# Design review of a minibinder against OARD1

The target was the ADP-ribose glycohydrolase OARD1.

Target sequence: MSGLTYREINGDLFKCQRDYSMCHCVAADLRMGRGIAVKFRNKFGQLLNLQRQNVQPGGVAVLQDQQRFIYYLITKKSSWGKPTYELLQSSLIAMRKHMISHQVPKLAMPRIGCGLDGLNWPKVKEIICQVFQADSVELVVYNYVAMK

Starting binder sequence: QPLSEAELREVWAAAIDPEMILFIRQMKRELGAQRVLRIFRKNREGGERNDTNPLSEEDKRALEEVLEHYEREEAAAQQ

In silico complex, binder last:
């Protein structure tokens, strides 16, 4: 039996309860100029802290937000580059290791790797579930329903 | 030349959050819908070929200009 509790909801990721850690994908250059990364940059700041961590693609940079963590999955080198599923999986594994070490029980995220990055959500979801399948954690994906 | 409904759905499939909707609108306004569609297709095809840099330098420069305009509008809205 998997220890993972996974669900998707429609809603505003930034209104998640404060006992949820959060994650999103960024490039190593930390540009964060478009999409949901803009809200993470504006809300949590600390660009110098993130830069000092010097995380390469396949890793994760971490900010502590009081009793929770904000994970910056480094999935590509430059803002206009493209991630790979392998780099995304590596970044997720790095995040998992940090979550285990710090006993992080709840994580909220958007549909990471999608949009302009162009990764296929069903495949990304499969990777997420495989990485976390044995862990006693709750993962919640926040979906925005696009207007027609 | 306007996009078909199928092509519009293809572009709007990238709108996975409200901030991406705003950026896609900016891209369409500045680059035109046909160029936006081609950029999205290049990125998808690049993924199929394991190509981490599928966009031309011309397209990347154009996207950076769009981003700079988007950022100026965001900064002005916070004033």
């Amino acid at each position: 039996m998997s220890g993972l509790t996974y669900r998707e909801i429609n809603g505003d990721l930034f209104k998640c309860q404060r006992d949820y850690s959060m994650c999103h994908c960024v490039a190593a250059d930390l540009r964060m100029g478009r999409g949901i990364a803009v809200k993470f940059r504006n809300k949590f700041g600390q660009l110098l802290n993130l830069q000092r961590q010097n995380v390469q693609p396949g890793g994760v940079a971490v900010l502590q937000d009081q009793q929770r963590f904000i994970y910056y999955l480094i999935t590509k080198k430059s803002s206009w580059g493209k991630p790979t599923y392998e780099l995304l999986q590596s970044s997720l594994i790095a995040m998992r290791k940090h979550m285990i070490s710090h006993q992080v029980p709840k994580l909220a995220m958007p549909r990471i790797g999608c949009g302009l990055d162009g990764l296929n959500w069903p495949k990304v979801k499969e990777i997420i579930c495989q990485v976390f399948q044995a862990d006693s954690v709750e993962l919640v994906v926040y979906n925005y329903v696009a207007m027609k | 030349q306007p996009l078909s409904e199928a092509e519009l759905r293809e572009v709007w499939a990238a709108a996975i959050d409200p901030e991406m909707i705003l950026f896609i609108r900016q891209m369409k306004r500045e680059l035109g819908a046909q160029r936006v569609l081609r950029i999205f297709r290049k990125n998808r095809e690049g993924g199929e070929r394991n190509d981490t840099n599928p966009l031309s330098e011309e397209d990347k420069r154009a996207l950076e200009e769009v981003l700079e305009h988007y950022e100026r509008e965001e900064a002005a809205a916070q004033q």

All structures and binding outcomes here were computed, and none was measured in an assay.

## Step 1: G47A and E74Q

Binder Gly47, in helix 3, grazed target Lys82, while Glu74 in helix 4 had no steady contact. When both changes were introduced, predicted binding improved, and the variant became the working design.

Ala47 brushed target Tyr85 and Asp117 through Leu119, and Gln74 just reached target Val38. Binder Glu48 gained a salt bridge to target Lys123, while binder Asn43 and Asn50 settled against target Lys82 and Thr84, respectively. Alanine may have steadied helix 3, though neither change was tested alone.

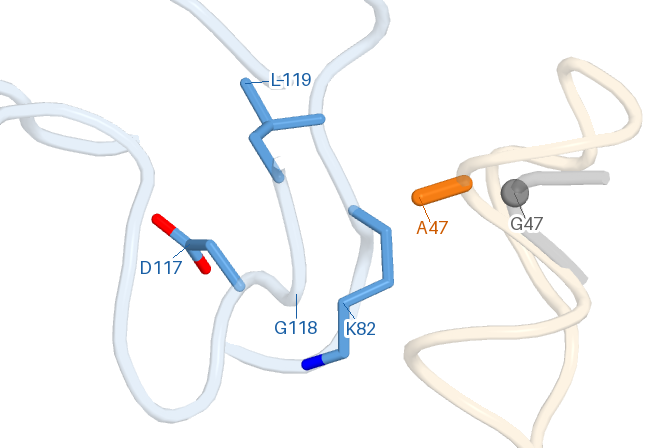
G47A beside target Lys82, Asp117, Gly118 and Leu119, with the old side chain gray, the new one orange and target residues blue. Throughout, dashed lines are the polar contacts of just the one model drawn; the discussion ignores those that don't recur across predictions.

## Step 2: I21A and K28I

In binder helix 2, Ile21 rested against target Tyr144, and Lys28 made no lasting contact. With these changes, the target was predicted to be held more tightly, so both were kept.

Ala21 only grazed that tyrosine, and Ile28 found no partner. The contacts did not explain the gain.

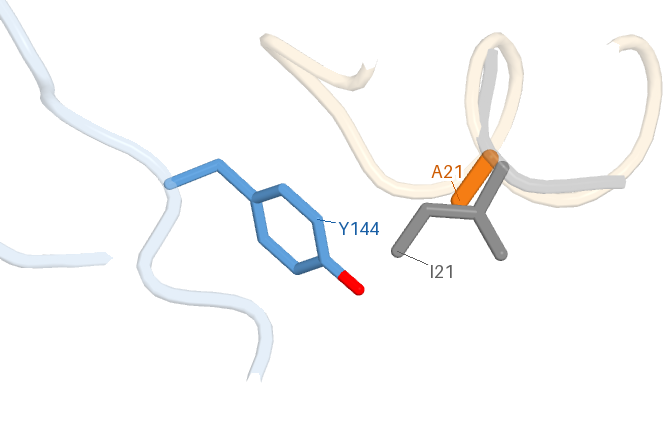
I21A beside target Tyr144.

## Step 3: A47M and Q78N

Binder Ala47 lightly touched target Tyr85, Gly118 and Leu119, and Gln78 in helix 4 brushed target Asn42. The computed verdict was a loss in binding, and the pair was dropped.

Met47 lay against target Lys82, and Asn78 made no steady contact. Binder Thr52 gained packing with target Lys82 and binder Glu71 a salt bridge to target Arg41, but binder Asn43 lost its hydrogen bond to the backbone of target Leu116. Methionine's bulk may have shifted helix 3 against that target loop.

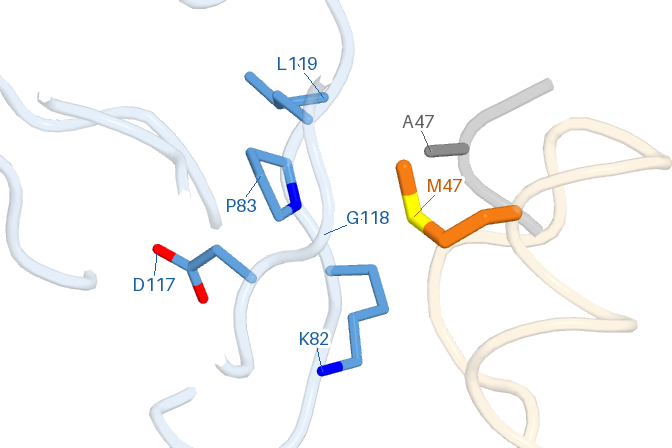
A47M beside target Lys82, Pro83, Asp117, Gly118 and Leu119.

## Step 4: R25E and N50G

Binder Arg25, in helix 2, had no steady partner, while loop residue Asn50 leaned on target Thr84. Modelled in complex, the variant seemed about the same as a binder, and the working design stood.

Glu25 skimmed target Lys148, and Gly50 kept faint contact with target Thr84. Neither original side chain appeared essential, unless opposing effects cancelled.

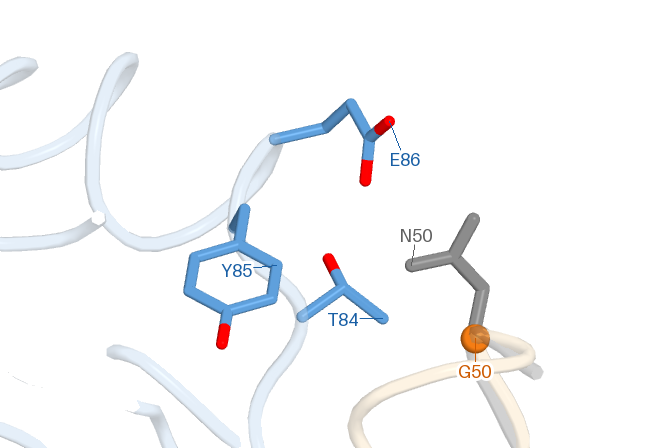
N50G beside target Thr84, Tyr85 and Glu86.

## Step 5: R44Y and Y70E

Binder Arg44, in helix 3, lay against target Gly118, and Tyr70 in helix 4 grazed target Gly33. This form was predicted to perform far worse than the working design and was set aside.

It could not be placed reliably on the target. A rigid ring may have fitted poorly where flexible arginine had been, or losing Tyr70 may have loosened the binder's fold.

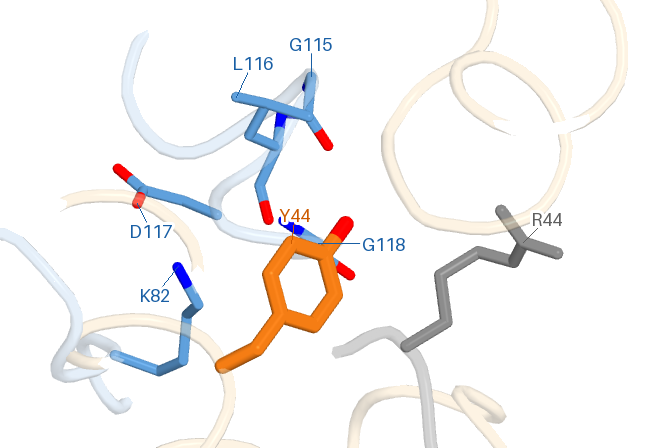
R44Y laid onto the earlier design's pose, with target Lys82 and Gly115 through Gly118.

## Step 6: L55F, L63F and L67M

Binder loop residue Leu55 brushed target Trp80 and Lys82. In helix 4, Leu63 and Leu67 both pressed on target Trp80, with Leu67 also meeting target Arg31 and Gly33. When all three were replaced, predicted binding weakened sharply, and the leucines stayed.

No dependable bound arrangement emerged. The packing around the target tryptophan may depend on shape as well as hydrophobicity, leaving little room for added rings.

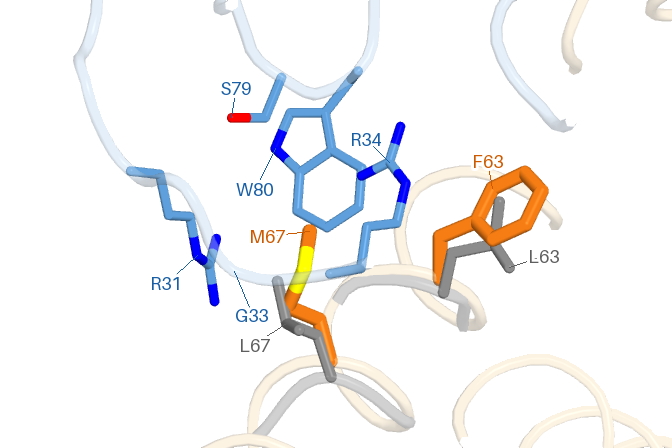
L67M and L63F beside target Arg31, Gly33, Arg34, Ser79 and Trp80.

## Step 7: D17L, L55F and E68K

Binder loop residue Asp17 sat against target Gly35 and Ile36, hydrogen bonding to the latter's backbone. Binder Leu55 skimmed target Trp80 and Lys82, and Glu68 in helix 4 skimmed target Arg31. Had these changes been adopted, the expected hold on the target would have been much weaker.

The variant's position was uncertain. Leucine cannot supply aspartate's side-chain hydrogen bond, and lysine would bring positive charge near the target arginine. L55F, shared with the previous step, was also a suspect.

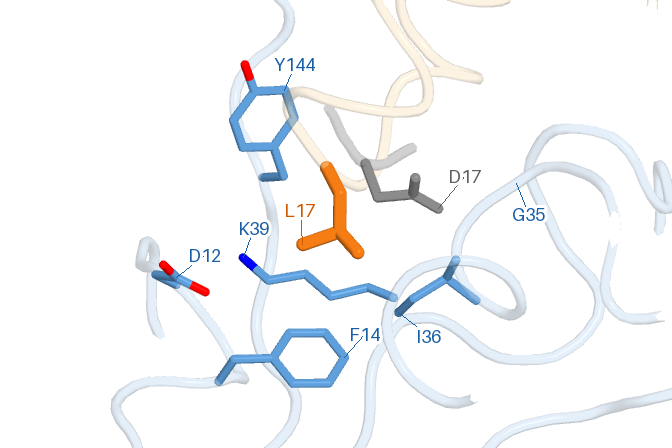
D17L beside target Asp12, Phe14, Gly35, Ile36, Lys39 and Tyr144.

## Step 8: M20Q, A21V and R25K

Along binder helix 2, Met20 contacted target Gly35 and Leu116, Ala21 grazed target Tyr144, and Arg25 had no stable contact. The prediction was a large loss in binding, so none was kept.

Gln20 retained only the leucine contact, Val21 pressed on the tyrosine, and Lys25 stayed free. Binder Phe23 and Met27 both left target Leu116, although binder Ile24 reached it. Polar glutamine plausibly disturbed this hydrophobic cluster. As in step 2, closer contact from position 21 went with the poorer design.

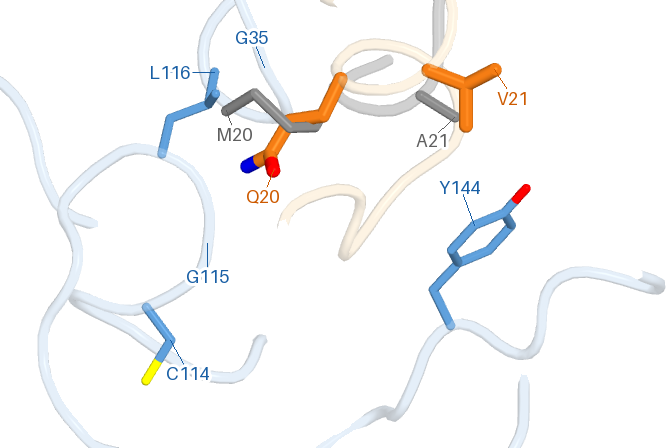
M20Q and A21V beside target Gly35, Cys114, Gly115, Leu116 and Tyr144.

## Step 9: F40I, N50G and K60L

Binder Phe40 in helix 3 met target Leu116, Asn50 met target Thr84, and Lys60 in helix 4 met target Trp80. In the modelled complex, the variant appeared a much stronger binder, and it became the working design.

Ile40 and Leu60 kept the same partners, while Gly50 only brushed the threonine. Binder Ala47 gained packing against target Gly118, as did binder Thr52 against target Lys82. Leucine may have given the tryptophan a better nonpolar neighbor, and the smaller isoleucine may have let helix 3 settle closer. N50G had been part of a neutral pair in step 4, which pointed toward the other changes without isolating either.

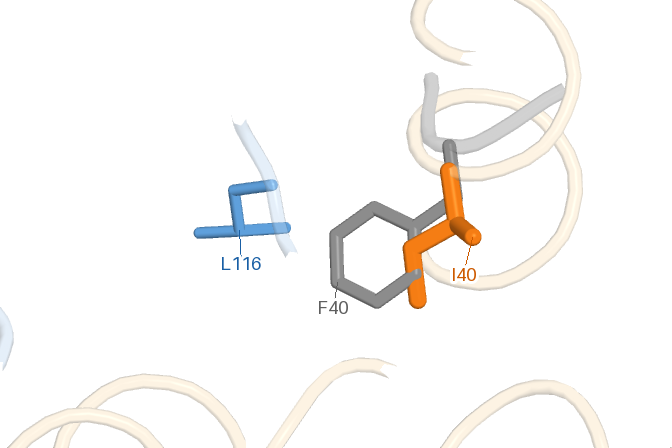
F40I beside target Leu116.

## Step 10: A14G and D51E

Binder Ala14, in helix 1, rested on target Gly115, and loop residue Asp51 grazed target Lys82. This form fared far worse than the working design in the predictions and was discarded.

Gly14 only skimmed target Gly115 and Leu116, and Glu51 remained marginal. Binder Met27 lost its packing with target Leu116, and binder Thr52 with target Lys82. Glycine probably cost both a snug methyl contact and some helix stability, though D51E could have contributed.

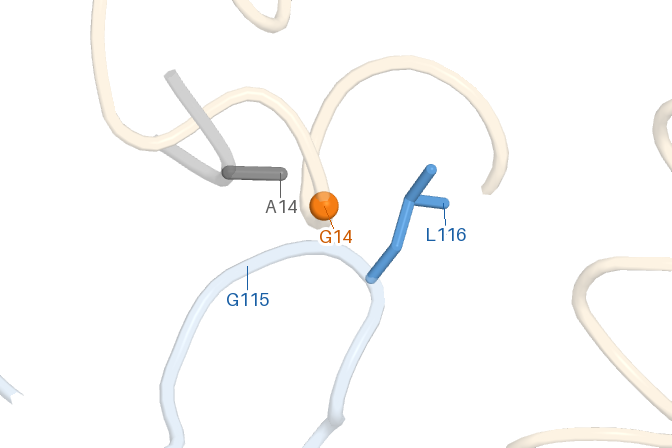
A14G beside target Gly115 and Leu116.

## Step 11: N43L and G50Q

Binder Asn43, in helix 3, lay against target Lys82 and hydrogen bonded to the backbone of target Leu116, while Gly50 brushed target Thr84. When the changes were introduced, computed binding fell steeply, and neither was retained.

Leu43 touched target Leu116 without the hydrogen bond, and Gln50 grazed target Glu86. Binder Glu71 reached target Gly33, but binder Met27 left target Leu116, and binder Glu48 lost its bonds to target Tyr85 and Lys123. The asparagine may have held helix 3 in register, consistent with step 3.

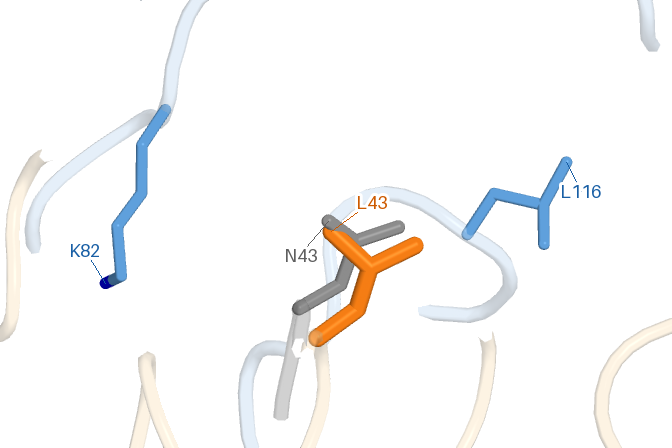
N43L beside target Lys82 and Leu116.

## Step 12: P18I, M20Y and M27N

In binder helix 2, Pro18 rested on target Tyr144, Met20 on target Gly35 and Leu116, and Met27 on that same leucine. With these replacements, the target was expected to be held far more weakly, so they were rejected.

Modelling gave no trustworthy complex. A bulky tyrosine and a polar asparagine may have spoiled the cluster around target Leu116, while removing proline could have altered the start of the helix.

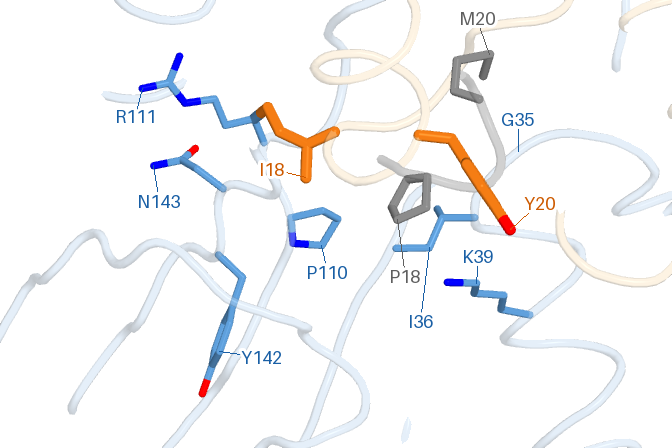
M20Y and P18I beside target Gly35, Ile36, Lys39, Pro110, Arg111, Tyr142 and Asn143.

## Step 13: E19Y and P54A

Binder Glu19, in helix 2, contacted target Gly35 and Lys39, and loop residue Pro54 contacted target Lys82. The computed call on binding was a loss, leaving the working design unchanged.

Tyr19 kept both partners and added target Ile36, but Ala54 had no steady contact. Binder Thr52 lost its backbone hydrogen bond and packing with target Lys82, and binder Asp17 slipped off target Gly35. Proline may have shaped its loop for that bond, and removing a negative charge near target Lys39 may also have hurt.

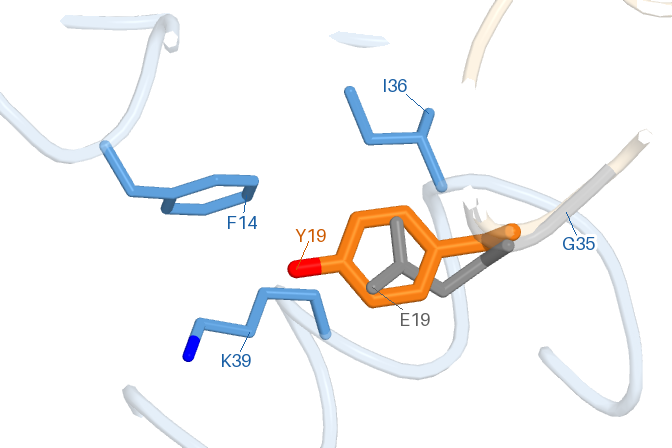
E19Y beside target Phe14, Gly35, Ile36 and Lys39.

## Step 14: I16F, N43W and N53G

In the binder's loops, Ile16 lay against target Cys114 and Gly115, and Asn53 grazed target Gly81. Binder Asn43 met target Lys82 and bonded to the backbone of target Leu116. As modelled, the variant seemed a far weaker binder and was not carried forward.

Its placement was too uncertain to assign contacts. Losing Asn43 again was a plausible cause, although a larger residue 16 or a looser loop could also have mattered.

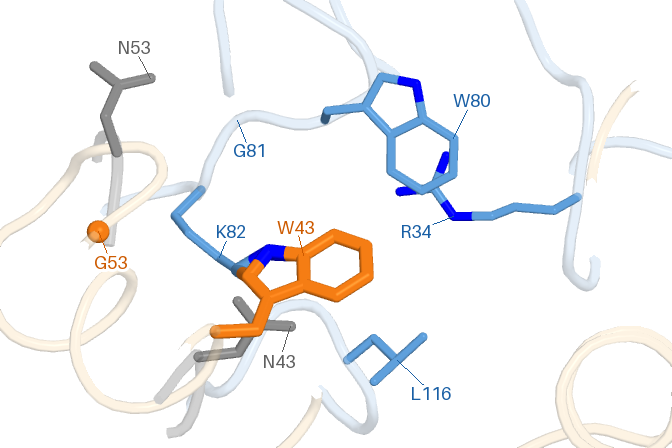
N43W and N53G beside target Arg34, Trp80, Gly81, Lys82 and Leu116.

## Step 15: A15L, I16E and L67R

Binder loop residue Ala15 brushed target Tyr144 and Ala146, Ile16 covered target Cys114 and Gly115, and Leu67 met target Arg31, Gly33 and Trp80. This form was computed to perform much worse than the working design and was dropped.

No reliable binding geometry was found. Charges replaced two hydrophobic contact residues, probably at a cost in desolvation, and Arg67 may have been repelled by target Arg31.

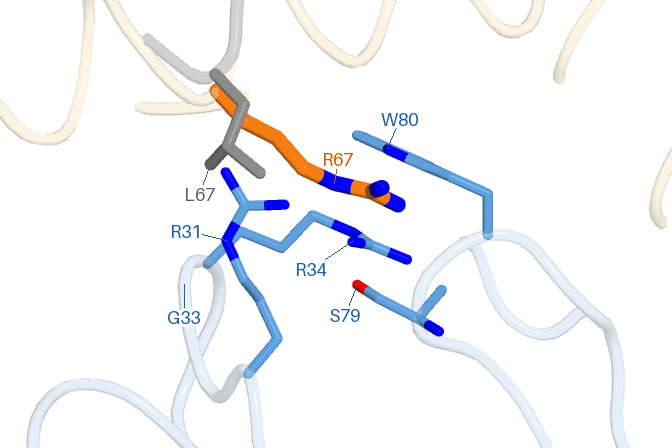
L67R laid onto the earlier design's pose, with target Arg31, Gly33, Arg34, Ser79 and Trp80.

## Step 16: I16Y and T52E

Binder Ile16 touched target Cys114 and Gly115, while loop residue Thr52 lay against target Lys82, their backbones hydrogen bonded. When both were changed, predicted binding weakened, and the working design stood.

Tyr16 kept its neighbors and added target Arg111. Glu52 preserved the backbone bond but packed against target Thr84 instead. Lost packing on the lysine or an awkward aromatic fit may have outweighed the new contacts.

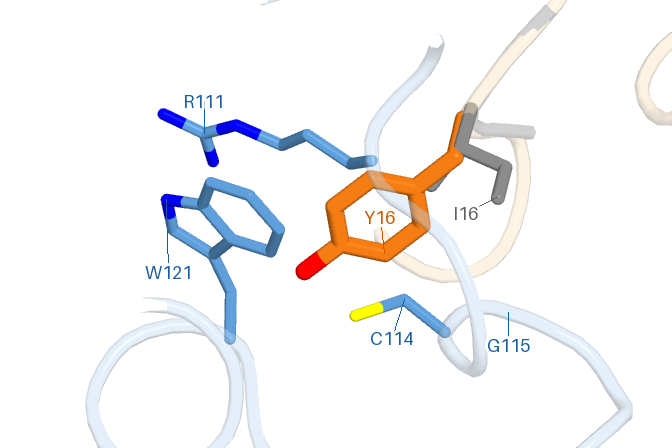
I16Y beside target Arg111, Cys114, Gly115 and Trp121.

## Step 17: D17M and Q74F

Binder Asp17 contacted target Gly35 and Ile36 and bonded to the latter's backbone, while Gln74 skimmed target Gly33 and Val38. Had this pair been adopted, the predicted hold on the target would have been far weaker.

The model settled on no convincing complex. As in step 7, a nonpolar residue had replaced Asp17, suggesting that its hydrogen bond mattered, though neither step isolated it.

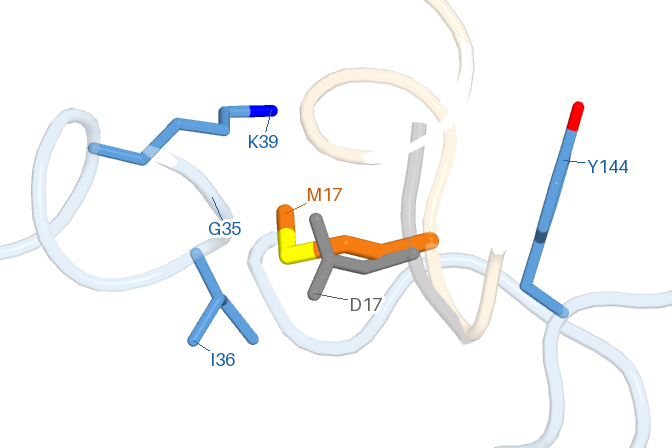
D17M beside target Gly35, Ile36, Lys39 and Tyr144.

## The design with G47A, E74Q, I21A, K28I, F40I, N50G and K60L

The best design came from step 9 and included the changes from steps 1 and 2. It was predicted to bind far better than the starting design, and its interface was modelled with confidence.

Final binder sequence: QPLSEAELREVWAAAIDPEMALFIRQMIRELGAQRVLRIIRKNREGAERGDTNPLSEEDLRALEEVLEHYEREQAAAQQ

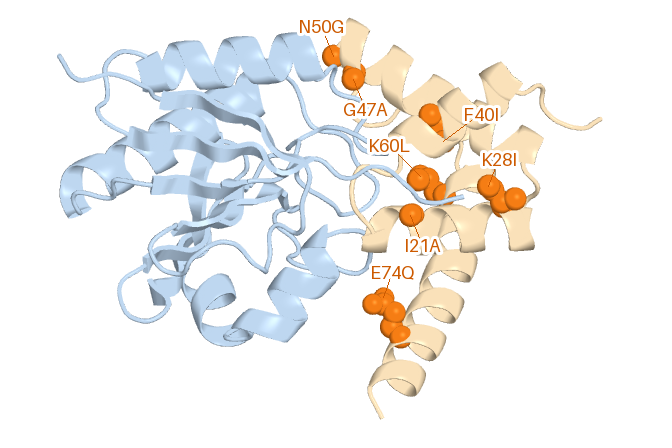
The whole final complex, with the target pale blue, the binder pale orange and side chains that differ from the start as orange spheres.

The predictions favored nonpolar side chains around two target loop residues. Binder Met20, Phe23, Met27 and Ile40 gathered around target Leu116, while binder Phe23, Leu60, Leu63 and Leu67 met target Trp80. Alanine was preferred at binder positions 14 and 47, facing target Gly115 and Gly118, and isoleucine at 16, beside target Cys114.

The favored design also bonded to the target's loop and helix backbone, through binder Asp17 to target Ile36, binder Asn43 to target Leu116, and the main chain of binder Thr52 to target Lys82. Binder Pro54 supported that lysine, and binder Pro18 rested on target Tyr144. Acidic side chains met basic ones, with binder Glu48 bridging to target Lys123, and binder Glu64 and Glu71 to target Arg31.

Because changes always came in groups, preferences at single positions remain inferences. The predictions disfavored variants that replaced Asp17 or Asn43 with hydrophobic residues, put polar, charged or additional aromatic side chains into the nonpolar patches, enlarged Ala47, trimmed Ala14 or removed an interface proline. Added contacts did not rescue any variant that lost a hydrogen bond to the target's backbone.